The target is a bacterial ribonuclease H, with this sequence: MLESLNDLGKSLKWESPGSSSGELTLPKEVEGIENSFALFSDGACRGNPGPGSWGMLGQNHLGEMIFEGSGVDNPTTNNRMELEGAIVALESLVDHFKENPPTSKPHVFLYSDSKYVVEGVEKWLAGWKARGWKKADKKEPENVDLWRRLDDTLKLFTNLKFKWVKGHAGHPQNERCDQLANFALDEAGF

We start from this 63-residue minibinder: MEDYIVRIKLADGRFLAVLVDDDGNIVDMDLYEEDEDLDKLSRVRRFVVIYENGEIKKVRILR

Modelled complex:
């Protein structure tokens, strides 16, 4: 048993869906560029509000997966799961850098199909912070707890860009994040 | 000193069950072609799998 499991563990390398090693697609911004990293996240929710999950993964410039993960929450919303997936991906990369210090300032790209996440970071976050975590109408932003957590993590990066991607548009990494999220919900009995 | 189970659905559709200790160190692994019932083990619902050289190195359990 243990000998068989050891052999199995050595053969359990991650491969992207449909990959025969030559079909792995890494974003052009990252492929072959040392100290560059691609992060992907996706959220799912069965009911809104309802049981939800996030999935995320990270790859280095060689296309090697360095981490992947998932989490479940109930009740939650799709926007909360989209945020949490992005947050955990970034936090996981910070942990990765602690164990694997980059030789130069890293270039990090986070890909999300959530306009809420991407536009929130690009358009609204700075204004919320400047107003003491309030919208222009003086009301607290929705999901402010997660936005604060995201902001704390963003401060640790010097070259980080969020990229919007169209969901289900043939990105294997986004499909993997969707798979991770849905499997997490299935495992939890939702 | 409890062990926990993490289940990972691989890209090829198979399932990997990873037994981890409180610190996230891998105790054992088993590969399944079908979803198998592991209900008697404590399951982790929030986690990050960490890879090194294409192999699972550790599992970080999230609060």
């Amino acid at each position: 048993m243990l000998e068989s499991l050891n052999d199995l563990g050595k053969s359990l390398k991650w491969e992207s869906p449909g990959s025969s090693s030559g079909e792995l697609t890494l974003p052009k911004e990252v492929e072959g560029i040392e100290n560059s990293f691609a992060l992907f996240s996706d959220g799912a929710c069965r009911g809104n509000p309802g049981p939800g999950s996030w999935g995320m993964l990270g790859q280095n410039h060689l296309g090697e997966m360095i981490f992947e993960g998932s989490g479940v929450d109930n009740p939650t919303t799709n926007n909360r799961m989209e945020l949490e997936g992005a947050i955990v991906a970034l936090e996981s990369l910070v942990d990765h850098f602690k164990e694997n210090p980059p030789t130069s300032k890293p270039h990090v790209f986070l890909y999300s199909d959530s306009k809420y996440v991407v536009e929130g970071v690009e358009k609204w976050l700075a204004g919320w912070k400047a107003r003491g975590w309030k919208k222009a109408d003086k009301k607290e932003p929705e999901n402010v707890d997660l936005w604060r957590r995201l902001d704390d993590t963003l401060k640790l990066f010097t070259n980080l860009k969020f990229k919007w991607v169209k969901g289900h548009a043939g990105h294997p990494q986004n499909e993997r994040c969707d798979q991770l999220a849905n499997f997490a919900l299935d495992e939890a009995g939702f | 000193m409890e062990d926990y189970i993490v289940r990972i659905k691989l890209a090829d559709g198979r399932f990997l069950a990873v037994l981890v200790d409180d610190d996230g160190n891998i105790v054992d692994m088993d590969l399944y072609e079908e979803d198998e019932d592991l209900d008697k083990l404590s399951r982790v619902r929030r986690f990050v799998v960490i890879y090194e050289n294409g192999e699972i190195k550790k599992v970080r359990i999230l609060r």

At the centre of the site, binder strand 4 pairs, backbone to backbone, with the target strand carrying I66 to V72. Binder strands 1 and 2 meet a target helix around F183 and E187, strand 3 lies against the target's N-terminal leucines, and the binder's tail covers target W54 and V88.

Every structure and effect here is computed rather than measured, and comes from comparing predicted interfaces. Each mutant carries edits to the best binder so far, which we call the parent.

## Mutant 1

With R7→Y/K9→P, the design likely ranks far above the parent as a binder. Both edits sit in strand 1. Y7 still lies against target F183 and E187, though arginine's salt bridge is gone. P9 keeps the backbone hydrogen bond to target R176 and extends its packing from F183 to Q179 and L180. The compact proline ring may suit this helical surface better than a flexible lysine, but we cannot separate the two edits. Both carry forward.

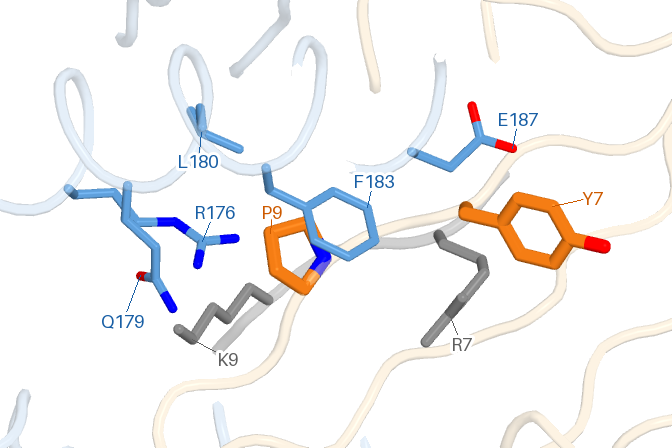
R7→Y/K9→P beside target R176, Q179, L180, F183 and E187, with old side chains gray, new ones orange and target residues blue. Each close-up shows one of several predicted models, with close polar atoms joined by dashes; the discussion ignores those that don't recur across predictions.

## Mutant 2

Versus the parent, I50→Y/R60→Q is predicted to bind worse. The tyrosine on strand 4 gains packing against target F67, S92 and H96. On strand 5, however, glutamine gives up arginine's salt bridge to target D95 and hydrogen bond to S92. Perhaps the added packing cannot repay the lost charge pair.

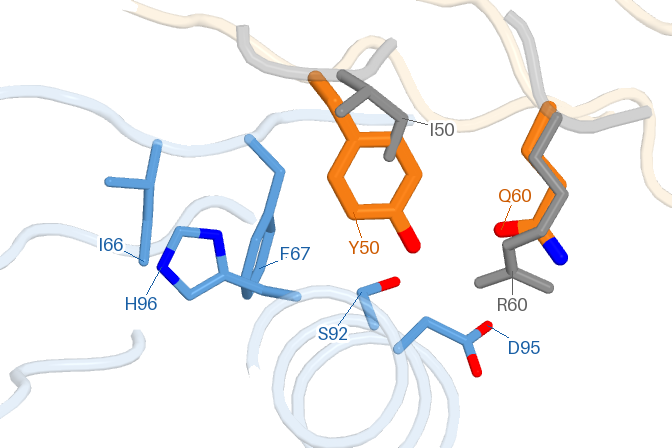
I50→Y/R60→Q beside target F67, S92, D95 and H96.

## Mutant 3

The modelled interaction between the target and the L10→F/R43→K/R46→V/Y51→F mutant is essentially unaffected. Binder F10 reaches target L12, and V46 trades a salt bridge with target E84 for contact with W54. Binder K43 lets go of target E187, while F51, lacking the hydroxyl, loses the hydrogen bond to target E68 and also its contact with W14. Nonpolar gains may offset polar losses. We keep the parent.

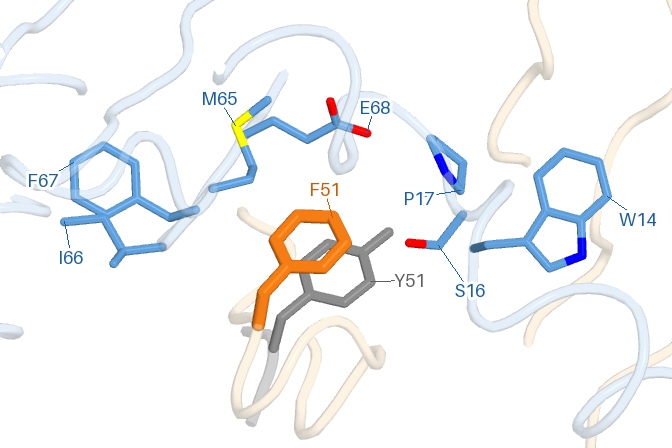
Y51→F beside target W14, M65, I66, F67 and E68.

## Mutant 4

Given M29→Q/L31→V/D37→V/R43→K, we would expect improved binding. The edited residues explain little: Q29 and V31 only graze the target's N-terminal leucines, V37 brushes target F183, and K43 drops the salt bridge to target E187. But the binder settles differently, bringing L16 onto target W14, Y32 onto target L2, and the S42 backbone into a hydrogen bond with target E187. The benefit may therefore be indirect. All four edits join the parent.

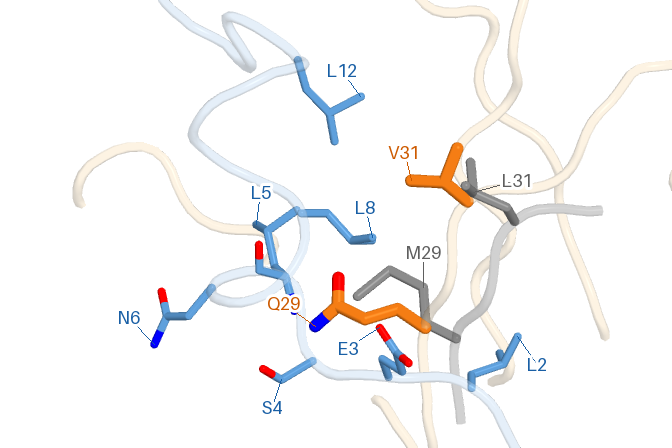
M29→Q/L31→V beside target L2, L5, L8 and L12.

## Mutant 5

All told, the Q29→N/Y32→W/I56→V/L62→R mutant is predicted to bind the target far more weakly. It cannot be placed reliably, so we have only the old contacts to go on. In the parent, Y32 rests on target L2, I56 on target W14, and L62 on target W54 and V88. Putting a charged arginine against that last nonpolar patch is one plausible cause.

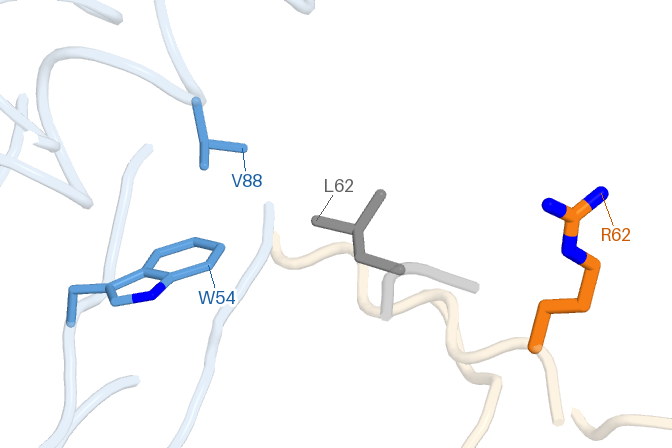
L62→R beside target W54 and V88, with the mutant laid onto the parent's pose.

## Mutant 6

With D12→H/F15→H/D30→V/V31→M, the binder likely ranks below the parent. H12 makes no lasting contact, and H15 stays on target F183. On strand 3, V30 moves from target L2 to L5, and the longer M31 rests on target L12. The binder shifts and loses the contacts made by its L16, Y32 and S42, which may outweigh the new packing.

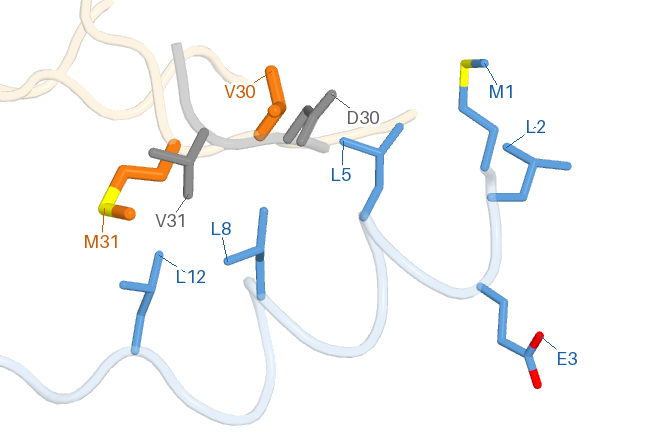
D30→V/V31→M beside target L2, L5, L8 and L12.

## Mutant 7

Compared with the parent, A11→T/D35→R binds worse in the prediction. Neither original residue holds the target steadily. T11 now skims target Q179, while R35, on the binder's helix, meets target F183 and forms a salt bridge with E187. That looks attractive, but binder S42 loses its hydrogen bond to the same glutamate, so it may be a poor exchange.

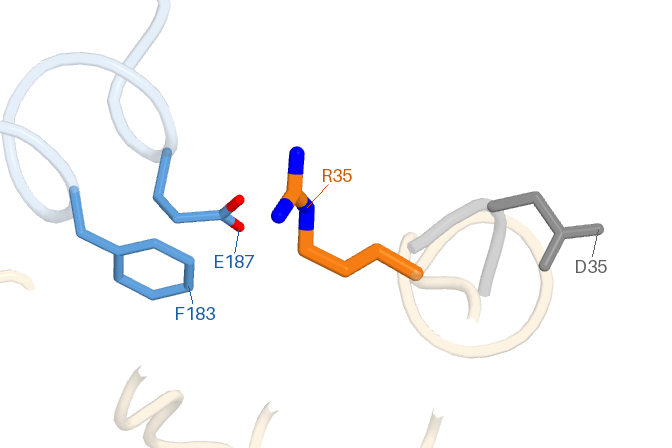
D35→R beside target F183 and E187.

## Mutant 8

The predicted interaction between the target and the I5→A/D35→R mutant suffers. Neither position has a stable target contact before or after, so there is no direct explanation. Trimming isoleucine might loosen the binder's own fold. The binder does move, and its Y32, S42 and I56 lose contacts.

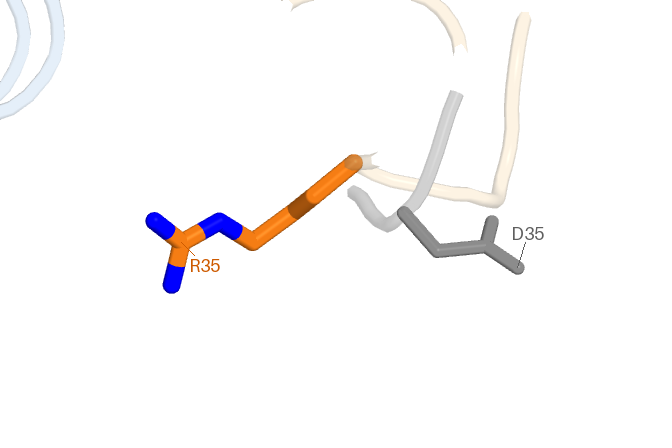
D35→R with the parent laid onto the new pose and no target residue near enough to draw.

## Mutant 9

Given F15→Y/L16→Q/D30→E/I50→Y, expected binding is greatly diminished. Y15 remains on target F183, and Y50 even adds a hydrogen bond to target D95. But polar Q16 hardly reaches target W14, where leucine had packed, and E30 sits on target L5 instead of L2. A looser hold on the target's N-terminal segment is a reasonable suspect.

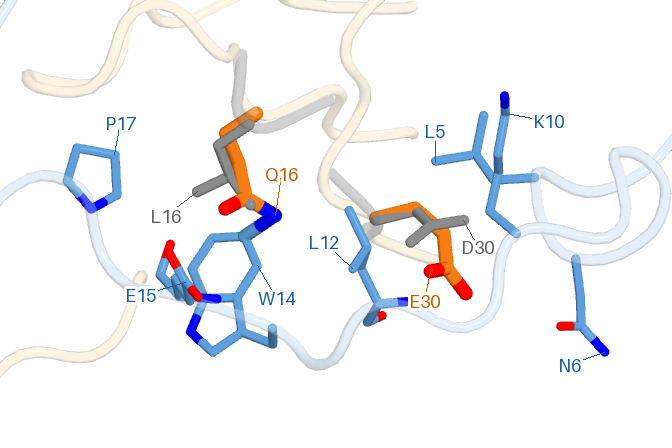
L16→Q/D30→E near target L5, L12 and W14, with the parent laid onto the new pose.

## Mutant 10

Overall, the I5→A/R45→N mutant is computed to bind much more weakly. Position 5 again stays clear of the target. In the loop before strand 4, N45 keeps the backbone hydrogen bond to target V72 but no longer reaches A188. Arginine's length may help tie the target's strand and helix to the binder, which here shifts and loses its Y32 contact and S42 hydrogen bond.

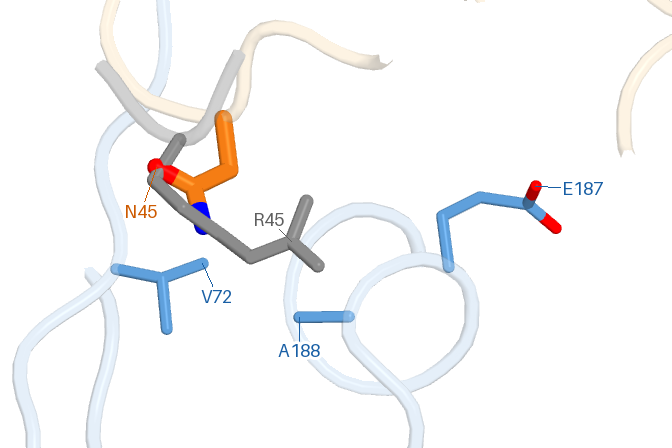
R45→N beside target V72, E187 and A188.

## Mutant 11

With Q29→T/D30→V/R46→D/L62→A, the binder likely ranks far below the parent. T29 leaves the target, and V30 swaps target L2 for L5. D46 puts a negative charge near target E84, where arginine had a salt bridge, and little A62 loses target W54 and V88. Binder R45 also loses its backbone pairing with target V72. Repulsion and lost packing probably both contribute.

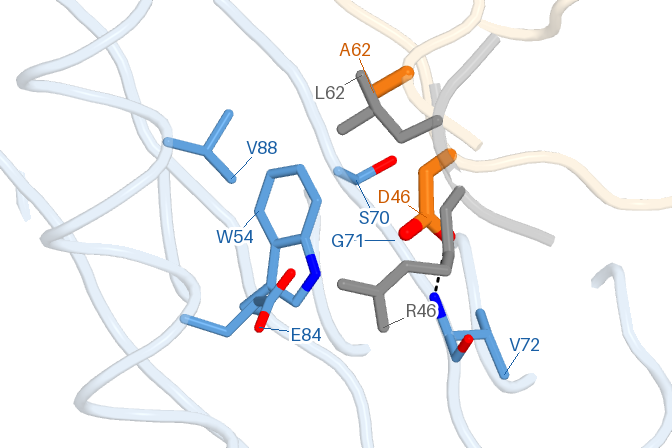
R46→D/L62→A beside target W54, V72, E84 and V88.

## Mutant 12

Against the parent, Y7→R/P9→K/D28→H/D30→S is predicted to bind far worse. Restoring the original strand 1 residues recovers the salt bridge to target E187 but forfeits packing on Q179 and L180. That agrees with mutant 1, although H28 and S30 also leave target L2 as the binder shifts, so strand 3 may share the blame.

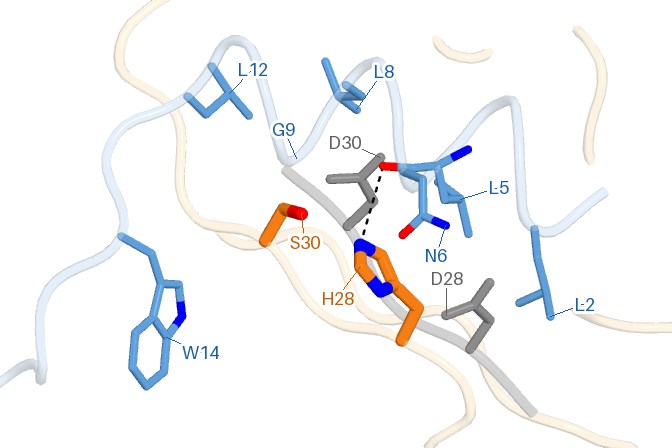
D28→H/D30→S beside target L2, L5, G9, L12 and W14.

## Mutant 13

For V20→I/D35→R, the modelled interaction with the target suffers. Position 20, on strand 2, remains outside the interface. R35 lies against target F183 and E187, this time without a salt bridge. The binder moves, and the loss of its Y32 packing and S42 hydrogen bond may cost more than arginine adds.

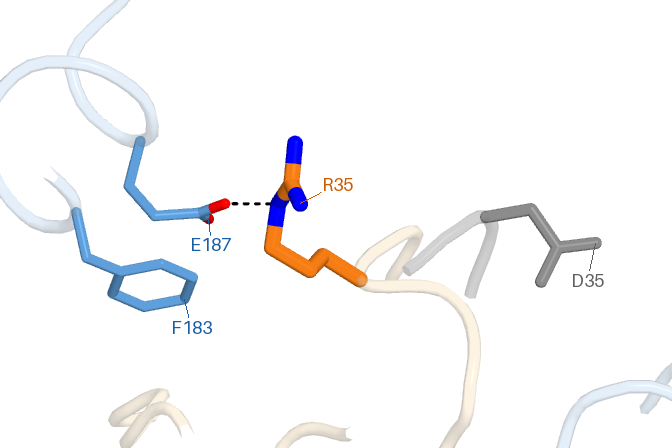
D35→R beside target F183 and E187, with the parent laid onto the new pose.

## Mutant 14

Given A11→T/R45→N, we would expect sharply diminished binding. T11 only brushes target S20, while N45 again holds target V72 and loses A188 in a shifted pose. Both A11→T and I5→A fare less badly alongside D35→R than alongside R45→N, which points to the loss of R45 as particularly costly.

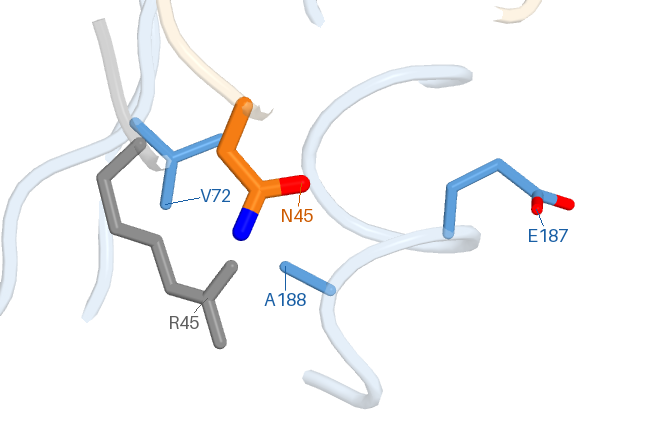
R45→N near target V72, E187 and A188.

## Mutant 15

All told, the D3→K/D35→R mutant is predicted to bind more weakly. Both positions gain some contact: K3 grazes target L2, and R35 touches target E187 without a salt bridge. As the binder repositions, though, Y32 leaves target L2, Y51 leaves target W14, and S42 loses its hydrogen bond. Those losses may account for the decline.

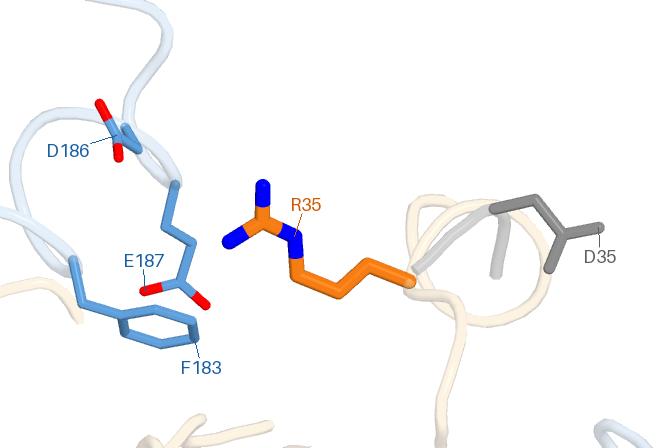
D35→R beside target F183, D186 and E187.

## What this target wants

The best design is mutant 4, which carries R7→Y/K9→P/M29→Q/L31→V/D37→V/R43→K and is predicted to bind far better than the start, with a confidently modelled interface.

Its sequence is: MEDYIVYIPLADGRFLAVLVDDDGNIVDQDVYEEDEVLDKLSKVRRFVVIYENGEIKKVRILR

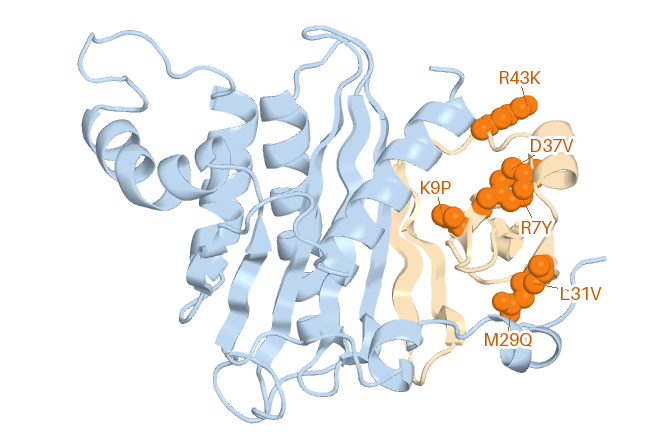
The whole final complex, with the target pale blue, the binder pale orange and side chains that differ from the start as orange spheres.

The predictions favor a binder built on strand pairing, with the backbones of R45, F47, V49 and Y51 bonded to target V72, S70, E68 and I66. Around that core they favor nonpolar and aromatic packing: binder Y7, P9 and F15 around target F183, binder L16 and I56 on target W14, binder Y32 on target L2, and binder L62 on target W54 and V88. They also favor a long arginine at binder position 45, and arginines at 46 and 60 facing target E84 and D95.

Charge pairing is not rewarded everywhere. The best design meets target E187 through the backbone of binder S42, and every mutant with D35→R falls behind. The predictions also discourage shortening binder R45, placing an acid at 46, making L62 small or charged, putting tyrosine at 50, and replacing D30 beside target L2. Because the edits always come in groups, each of these preferences remains an inference.